# Shaping a minibinder around a tryptophan on PilT

Let's begin with a tryptophan. It sits on a helix of our target, the archaeal twitching motility protein PilT, and offers a broad aromatic ring in a site that also holds phenylalanines, charged side chains and accessible backbone. Facing it is a 64-residue minibinder. Every structure and binding outcome here is computed, and none is measured.

Target sequence: MSSKEPTKAPLPRGVIIDANVLFIPFQFGVNLTESLRELLGEGVEIIVPSSVIDELERLPGEDWRKRAALKLARRFRIVRTEGKGDRAILELAKRLKLPVVTQDKELKKRLKAEGIKVITLRERSYFVFI

Starting binder: QEEEEEEEEELIEIVREVIEIGKDMRRNYKIENGLSPDAELSPSVRAYFLREVLNVKKMLINNQ

Computed backbone of the complex, before any changes:
């Protein structure tokens, strides 16, 4: 029997989120900090790339969810990035050596191809590594 | 004393933002449904938006 498990990798000090993750609390009632700390430990810091702020601001319309997502994003640590979209997130994750939370199938593939750990929401309730 | 006043002002600003988001929720709903700004919302719709605004408050205050 395998009663001895391999040593887990150290828990990351931070986690990067993409724009659609900022809508999760308002879509499904999931608290990002509580749920990500449940997976990653209490010391984890949520990081919002500045390109994600720019993306949110460019969304059309004045939907209250956009306003709420922007206000939520500014409660987290914002880290300057150059570029846009998936590329900006990928380059930040490589630079900081941190996992990324995303629901975007294409971004998941790109991150995995670069050896970056990916976290996603399951059952509209909890985060897992994939 | 200056730190306490700064922390209180941050909390007050969050509460103001939550109130404004709640107003936006009802305004967006009225626009989407072709209602006048003065339209009276049904009790079930008001209860729905109360739950939504309380969720927003929770998320803004309890995410650090």
């Amino acid at each position: 029997m395998s009663s001895k498990e391999p040593t887990k990798a150290p828990l990351p000090r931070g986690v990067i989120i993409d724009a659609n993750v900022l809508f999760i609390p308002f879509q499904f009632g999931v608290n990002l900090t509580e749920s990500l700390r449940e997976l990653l430990g209490e010391g984890v810091e949520i990081i919002v790339p500045s390109s994600v702020i720019d993306e949110l601001e460019r969304l059309p319309g004045e939907d209250w969810r956009k306003r709420a997502a922007l206000k939520l994003a500014r409660r987290f640590r914002i880290v300057r990035t150059e570029g846009k979209g998936d590329r900006a997130i990928l380059e930040l994750a490589k630079r900081l050596k941190l996992p990324v939370v995303t629901q975007d199938k294409e971004l998941k593939k790109r991150l995995k191809a670069e050896g970056i750990k990916v976290i996603t929401l399951r059952e509209r309730s909890y985060f897992v590594f994939i | 004393q200056e730190e306490e006043e700064e922390e209180e002002e941050e909390l007050i600003e969050i509460v103001r933002e939550v109130i404004e988001i709640g107003k936006d929720m009802r305004r967006n709903y009225k626009i989407e449904n072709g209602l006048s700004p003065d339209a009276e919302l049904s009790p079930s719709v008001r209860a729905y938006f109360l739950r939504e605004v309380l969720n927003v408050k929770k998320m803004l205050i309890n995410n650090q």

That tryptophan is W64. The binder's first helix runs past it and along target R67, K71 and R75, while the second reaches target P25, F26 and the stretch from G29 to T33. Substitutions are always in the binder, and we compare each variant with the reference, meaning the best design so far.

## The binder's tail and the target's basic helix

We start at the tail, with N62Y and Q64M. Binder N62 grazes target N31 and T33, and the backbone of Q64 hydrogen-bonds to target T33 and R37. Assuming the binder acquires both, the complex is predicted to be less stable. The variant cannot be placed reliably, so we can only suspect that the tail accommodates these hydrophobic side chains poorly.

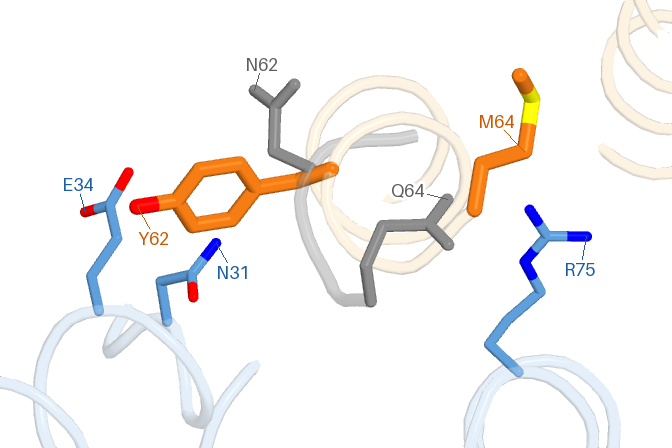
N62Y and Q64M are overlaid on the earlier pose near target N31, E34 and R75, with old side chains gray, new ones orange and target residues blue. Here and below, any dashes link polar atoms that lie close in one sampled model; only those that persist from model to model count as bonds in the text.

Next come E17D and E52D, each shortening an acid by one carbon. E17, on the first helix, rests against target K71, and E52, on the second, brushes target F26 and W64. Bearing these substitutions, the binder is expected to bind less strongly. No dependable structure emerges, and we cannot say which change is responsible.

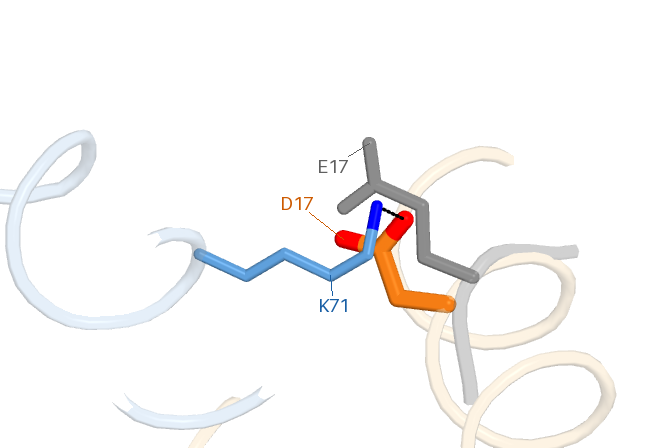
E17D is shown beside target K71.

Now take I14P and K58I. Binder I14 leans on target R75, while K58 just reaches target N31. With both in place, the modelled binder appears to underperform the reference. Its position is uncertain, but proline lacks the backbone hydrogen a helix relies on, so a disturbed first helix is plausible.

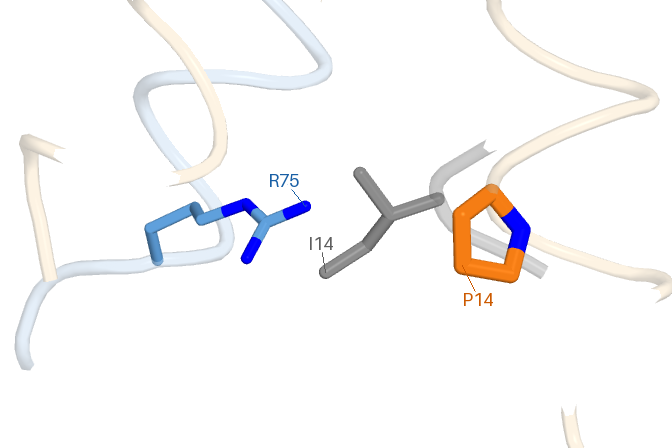
I14P is shown beside target R75.

## Around target P25 and F26

Consider N55M with Q64Y. Binder N55, on the second helix, hydrogen-bonds to the backbone of target P25, and Q64 holds target T33 and R37 through its own backbone. This variant is predicted to show weaker binding than the reference. We get no trustworthy contacts, though methionine's side chain cannot replace asparagine's hydrogen bond, which may contribute.

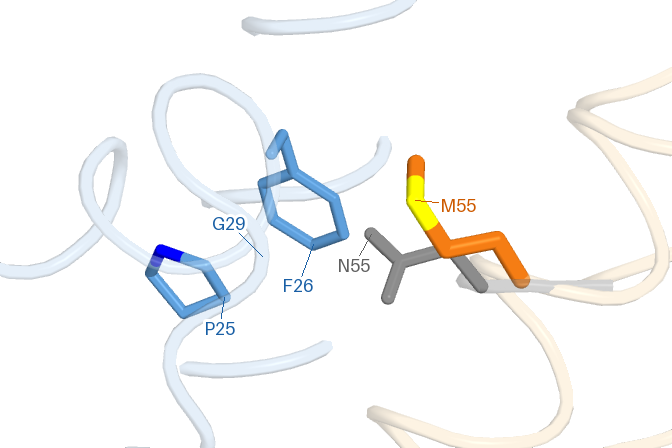
N55M appears with target P25, F26 and G29.

E17D returns, now with M59Q. Binder E17 lies against target K71, and M59, on the second helix, spreads across target P25, F26, G29, V30 and N31. Here's the takeaway: predicted binding improves greatly.

D17 keeps the contact with target K71 and adds a salt bridge to it. Q59 still covers target P25 and F26, and hydrogen-bonds to N31. Glutamine probably suits this partly polar patch because it has roughly methionine's reach, with an amide at the tip. Neither substitution is tested alone, so they share the credit, and both enter the reference.

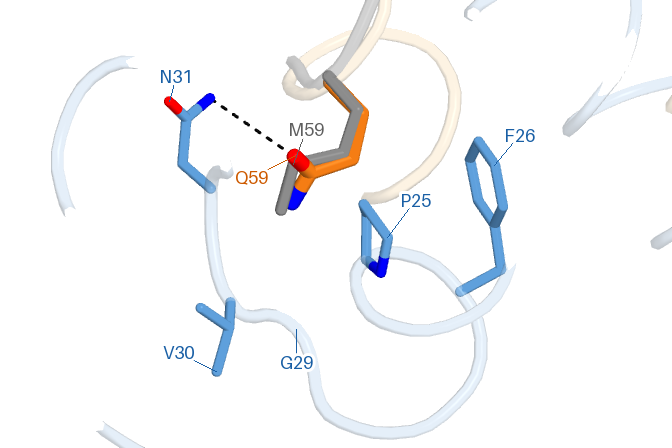
M59Q appears with target P25, F26, G29, V30 and N31.

## The flanks of target W64

N28R and E52K both add positive charge. Binder N28, on the first helix, hydrogen-bonds to the backbone of target E62 and W64, and E52 skims target F26 and W64. In our computational screen, the pair is predicted to weaken binding.

The binder shifts. R28 now bonds to the backbone of target F26 and Q27, and K52 meets target G29. Binder E13 gains salt bridges to target R67 and K71, but D17 loses target K71 and I21 loses target R67. The new contacts apparently do not make up for the old.

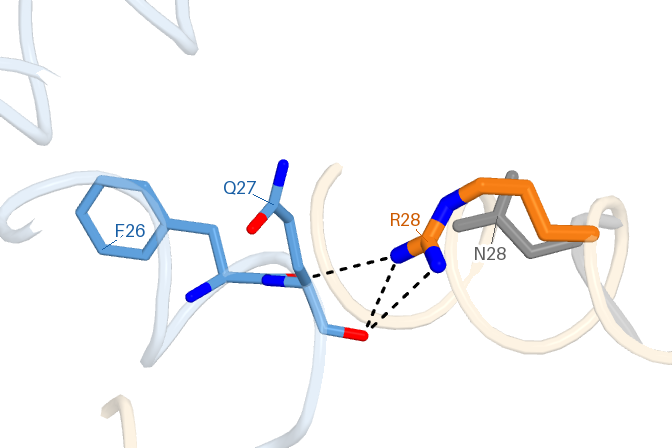
N28R is shown near target F26 and Q27, with the old binder overlaid on the new pose.

What about D24L with K58R? Binder D24, on the first helix, touches target W64 and forms a salt bridge with R67, while K58 has no lasting partner. Assuming the binder takes on both, the complex is predicted to be more stable.

L24 nestles against target E62, W64 and R67, and R58 still makes no consistent contact. Covering the ring and the carbon stems of its charged neighbours may be worth more than the lost salt bridge, although leucine's effect is not isolated. We carry both forward.

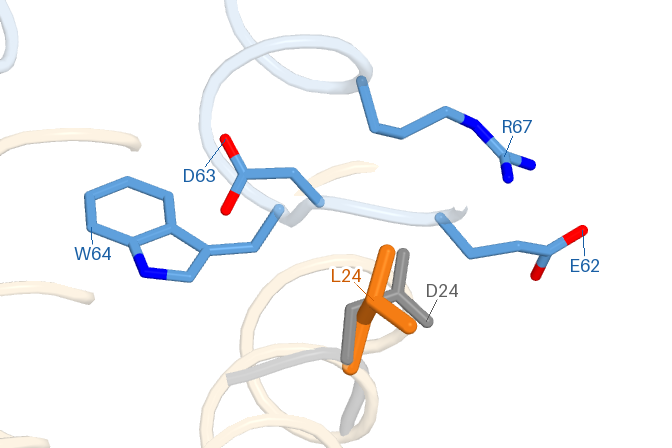
D24L appears among target E62, D63, W64 and R67.

## Along the binder's second helix

Here are E52D and Q59R. Binder E52 lightly contacts target F26 and W64, and Q59 sits against target P25 and F26. Bearing this pair, the binder is expected to bind far less strongly. It finds no convincing placement. Arginine may be too long for the glutamine's niche, but E52D has now featured in two setbacks and could also be to blame.

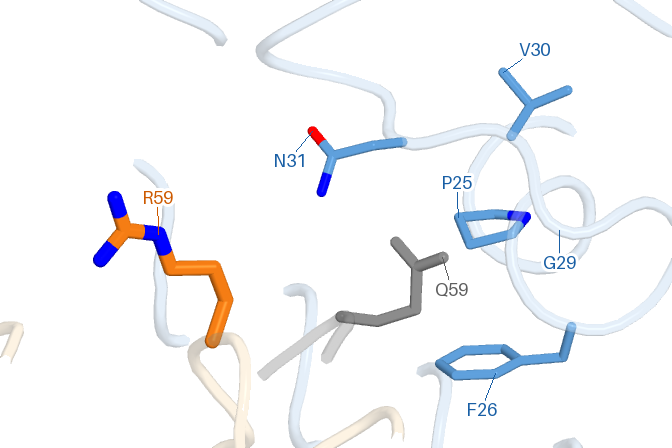
Q59R is overlaid on the earlier pose near target P25, F26, G29, V30 and N31.

Now we combine I14F, E52H and I61G. Binder I14 contacts target R75, E52 grazes target F26 and W64, and I61 has no regular target partner. With these in place, the modelled binder appears to fall far short of the reference. There are no reliable contacts to explain it, though glycine could loosen the second helix, and either new ring could crowd the interface.

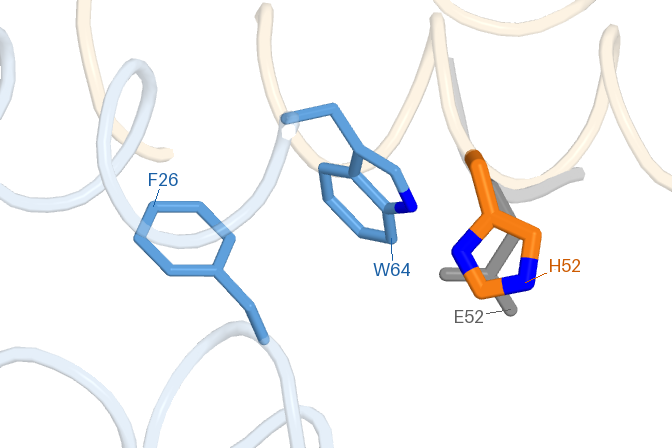
E52H is overlaid on the earlier pose beside target F26 and W64.

D17Q and L60N approach target K71 from both helices. Binder D17 forms the salt bridge, while L60 presses against target K71 and L72. This variant is predicted to show much weaker binding than the reference. Its arrangement is unresolved, but it gives up a charge and a hydrophobic side chain around the same lysine, and either loss could matter.

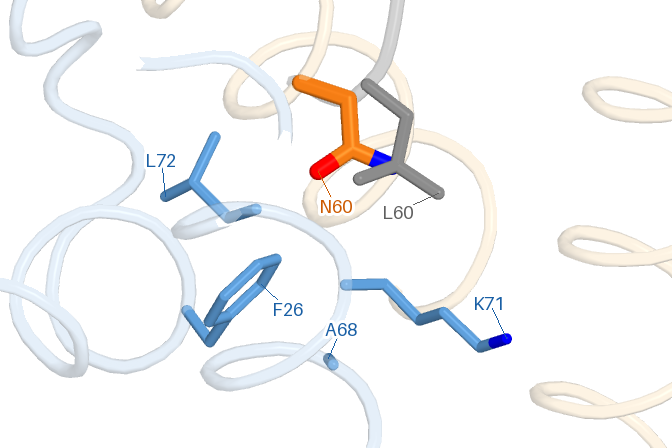
L60N is overlaid on the earlier pose among target F26, A68, K71 and L72.

Then we have D17N, N55A and Q59Y. Binder D17 pairs with target K71, N55 bonds to the backbone of target P25, and Q59 covers target P25 and F26. The takeaway: computed binding deteriorates sharply. Without a credible structure, chemistry offers three suspects: asparagine has no charge, alanine has no side-chain hydrogen bond, and tyrosine needs more room.

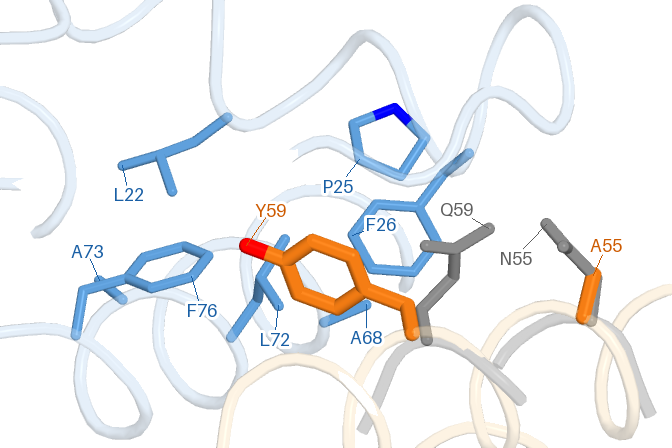
Q59Y and N55A are overlaid on the earlier pose with target P25, F26, L72, F76 and nearby residues.

## Between target T33 and R75

Turn to E10W, L60Y and N63M. Binder E10 forms a salt bridge with target R75, and L60 contacts target K71 and L72. Binder N63 hydrogen-bonds to target T33 and lies against L72 and F76. In our screen, this set is predicted to weaken binding severely. No clear binding mode emerges, perhaps because three larger side chains overfill this end of the site.

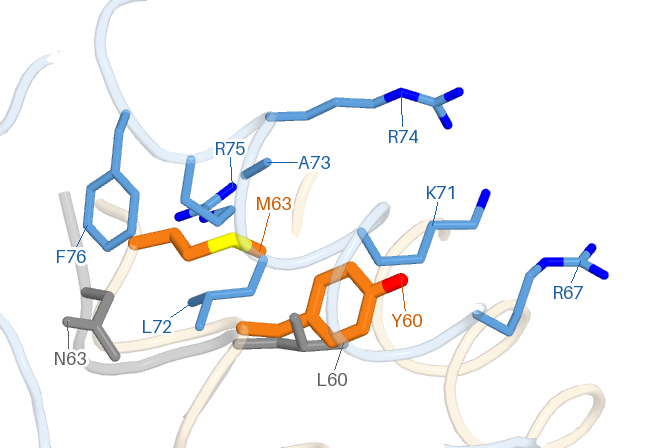
N63M and L60Y are overlaid on the earlier pose near target R67 and K71 through F76.

E52L, N62A and N63T all lie on the second helix. Binder E52 brushes target F26 and W64, the backbone of N62 bonds to target N31, and N63 engages target T33, L72 and F76. Assuming the binder acquires all three, the complex is expected to be more stable.

L52 settles onto target W64, which binder V56 releases. A62 touches target T33 and E34, and its backbone bonds to R37. T63 hydrogen-bonds to target R75 and contacts F76. Meanwhile, binder Q59 gains contact with target N31 and hydrogen bonds to the backbone of V30 and L32. Leucine plausibly suits the ring better than an acid does, and the smaller residues may let the helix end reseat. All three join the reference, with their shares of the gain unknown.

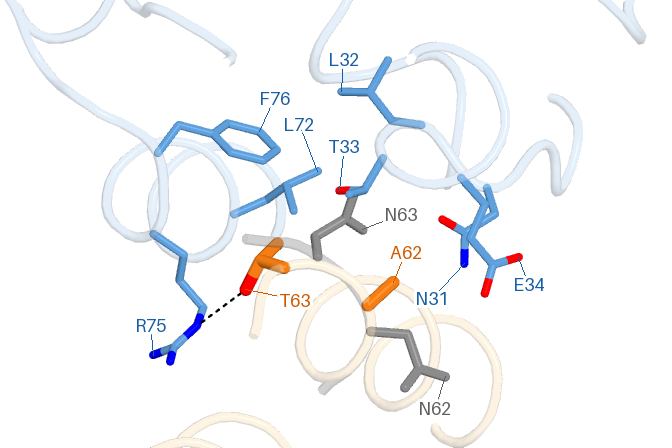
N63T and N62A appear with target N31 through E34, L72, R75 and F76.

## The target's acidic loop

On the first helix, we try E7K, E10Q and N28Q. Binder E7 has no persistent contact, E10 pairs with target R75, and N28 bonds to the backbone of target E62 and W64. Bearing these substitutions, the binder binds with about the same predicted strength.

Q10 only grazes target R75. The longer Q28 keeps the backbone bond to target W64 and trades E62 for a hydrogen bond to D63. These changes may be minor or may cancel, and the reference stays.

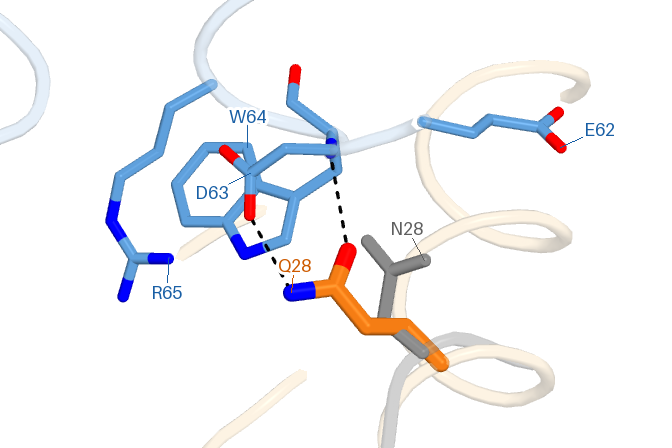
N28Q is shown with target E62, D63, W64 and R65.

Now pair N28Q with R27K. Binder R27 forms a salt bridge with target E62, next to the backbone bonds made by N28. With both in place, the modelled binder appears to roughly match the reference. K27 has no stable partner, and Q28 again bonds to target D63 and W64. The salt bridge seems dispensable in this setting, and neither change is kept.

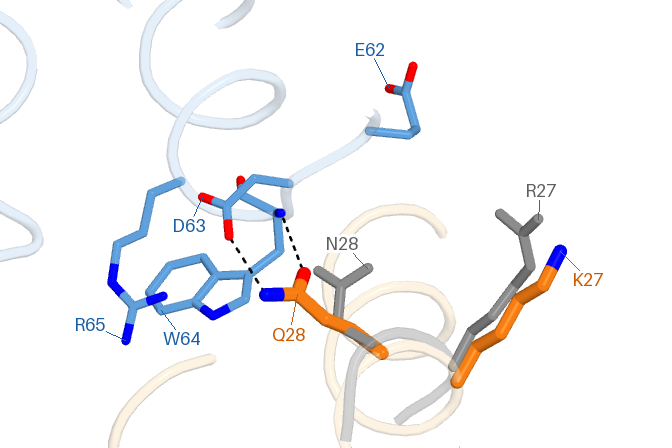
N28Q and R27K are shown with target E62, D63, W64 and R65.

Take E10Q and N28Q by themselves, again altering the salt bridge to target R75 and the backbone bonds to target E62 and W64. This variant is expected to show binding on par with the reference. Q10 and Q28 behave as before, and binder Q64 gains a hydrogen bond to target R75. Omitting E7K thus seems to matter little, and we keep the reference.

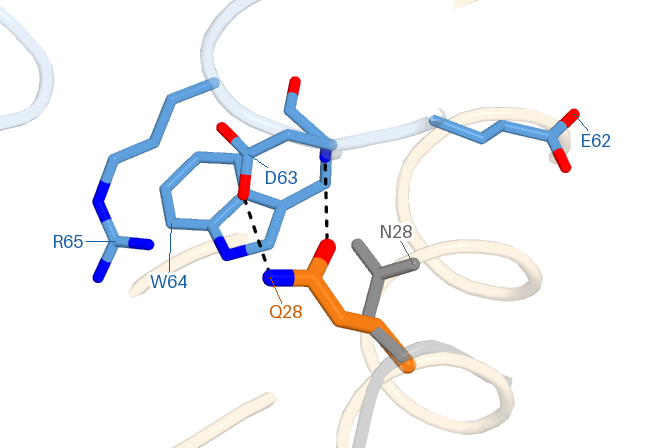
N28Q appears beside target E62, D63, W64 and R65.

Consider L24R with R27H. Binder L24 lies against target E62, W64 and R67, and R27 pairs with target E62. The takeaway here: predicted binding deteriorates greatly, and the reference stands. The variant has no well-defined position. Since losing the E62 salt bridge was tolerated earlier, suspicion falls on R24, which would put positive charge beside target R67, but histidine may contribute too.

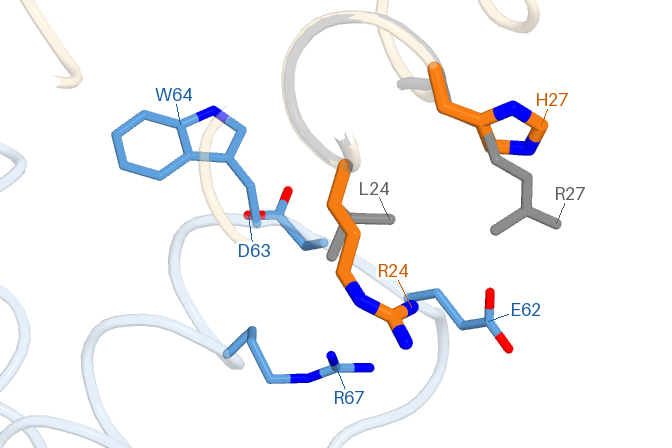
L24R and R27H are overlaid on the earlier pose near target E62, D63, W64 and R67.

## The whole interface

The best design carries E17D, D24L, E52L, K58R, M59Q, N62A and N63T. It is predicted to bind far better than the starting binder, with a confidently modelled interface.

Final binder: QEEEEEEEEELIEIVRDVIEIGKLMRRNYKIENGLSPDAELSPSVRAYFLRLVLNVKRQLIATQ

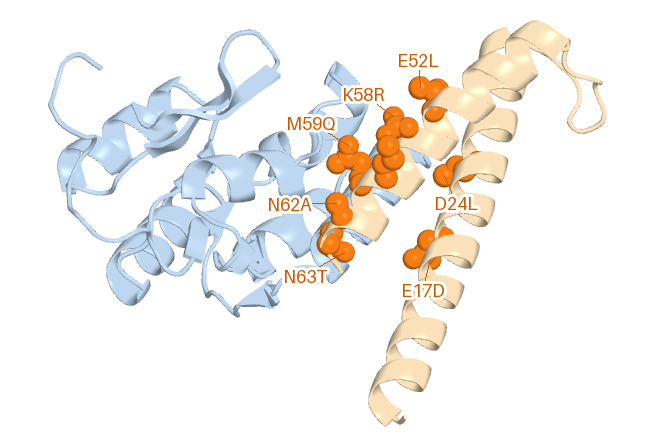
The final complex shows the target in pale blue and the binder in pale orange, with side chains that differ from the start as orange spheres.

So what does this target want? Remembering that the substitutions come in groups, the predictions favor hydrophobic cover for target W64, supplied by binder I21, L24, M25 and L52. Along the target's basic helix, they favor an acid at binder position 17 facing target K71, with aliphatic I14 and L60 nearby. Binder E20 adds a salt bridge to target R67, though that position is untested.

Where the target offers backbone, the predictions favor amides: binder N55 at target P25, Q59 at target V30 and L32, and asparagine or glutamine at position 28. Toward target T33 and R75, they favor small residues such as binder A62 and T63. The outlying salt bridges from binder E10 and R27 look negotiable, at least alongside Q28.

The predictions disfavor combinations that put positive charge at binder positions 24, 28, 52 or 59, add bulk at 59, 60 or the tail, or remove the acid at 17 or the amide at 55. They also argue for keeping proline and glycine out of the helical positions tried here.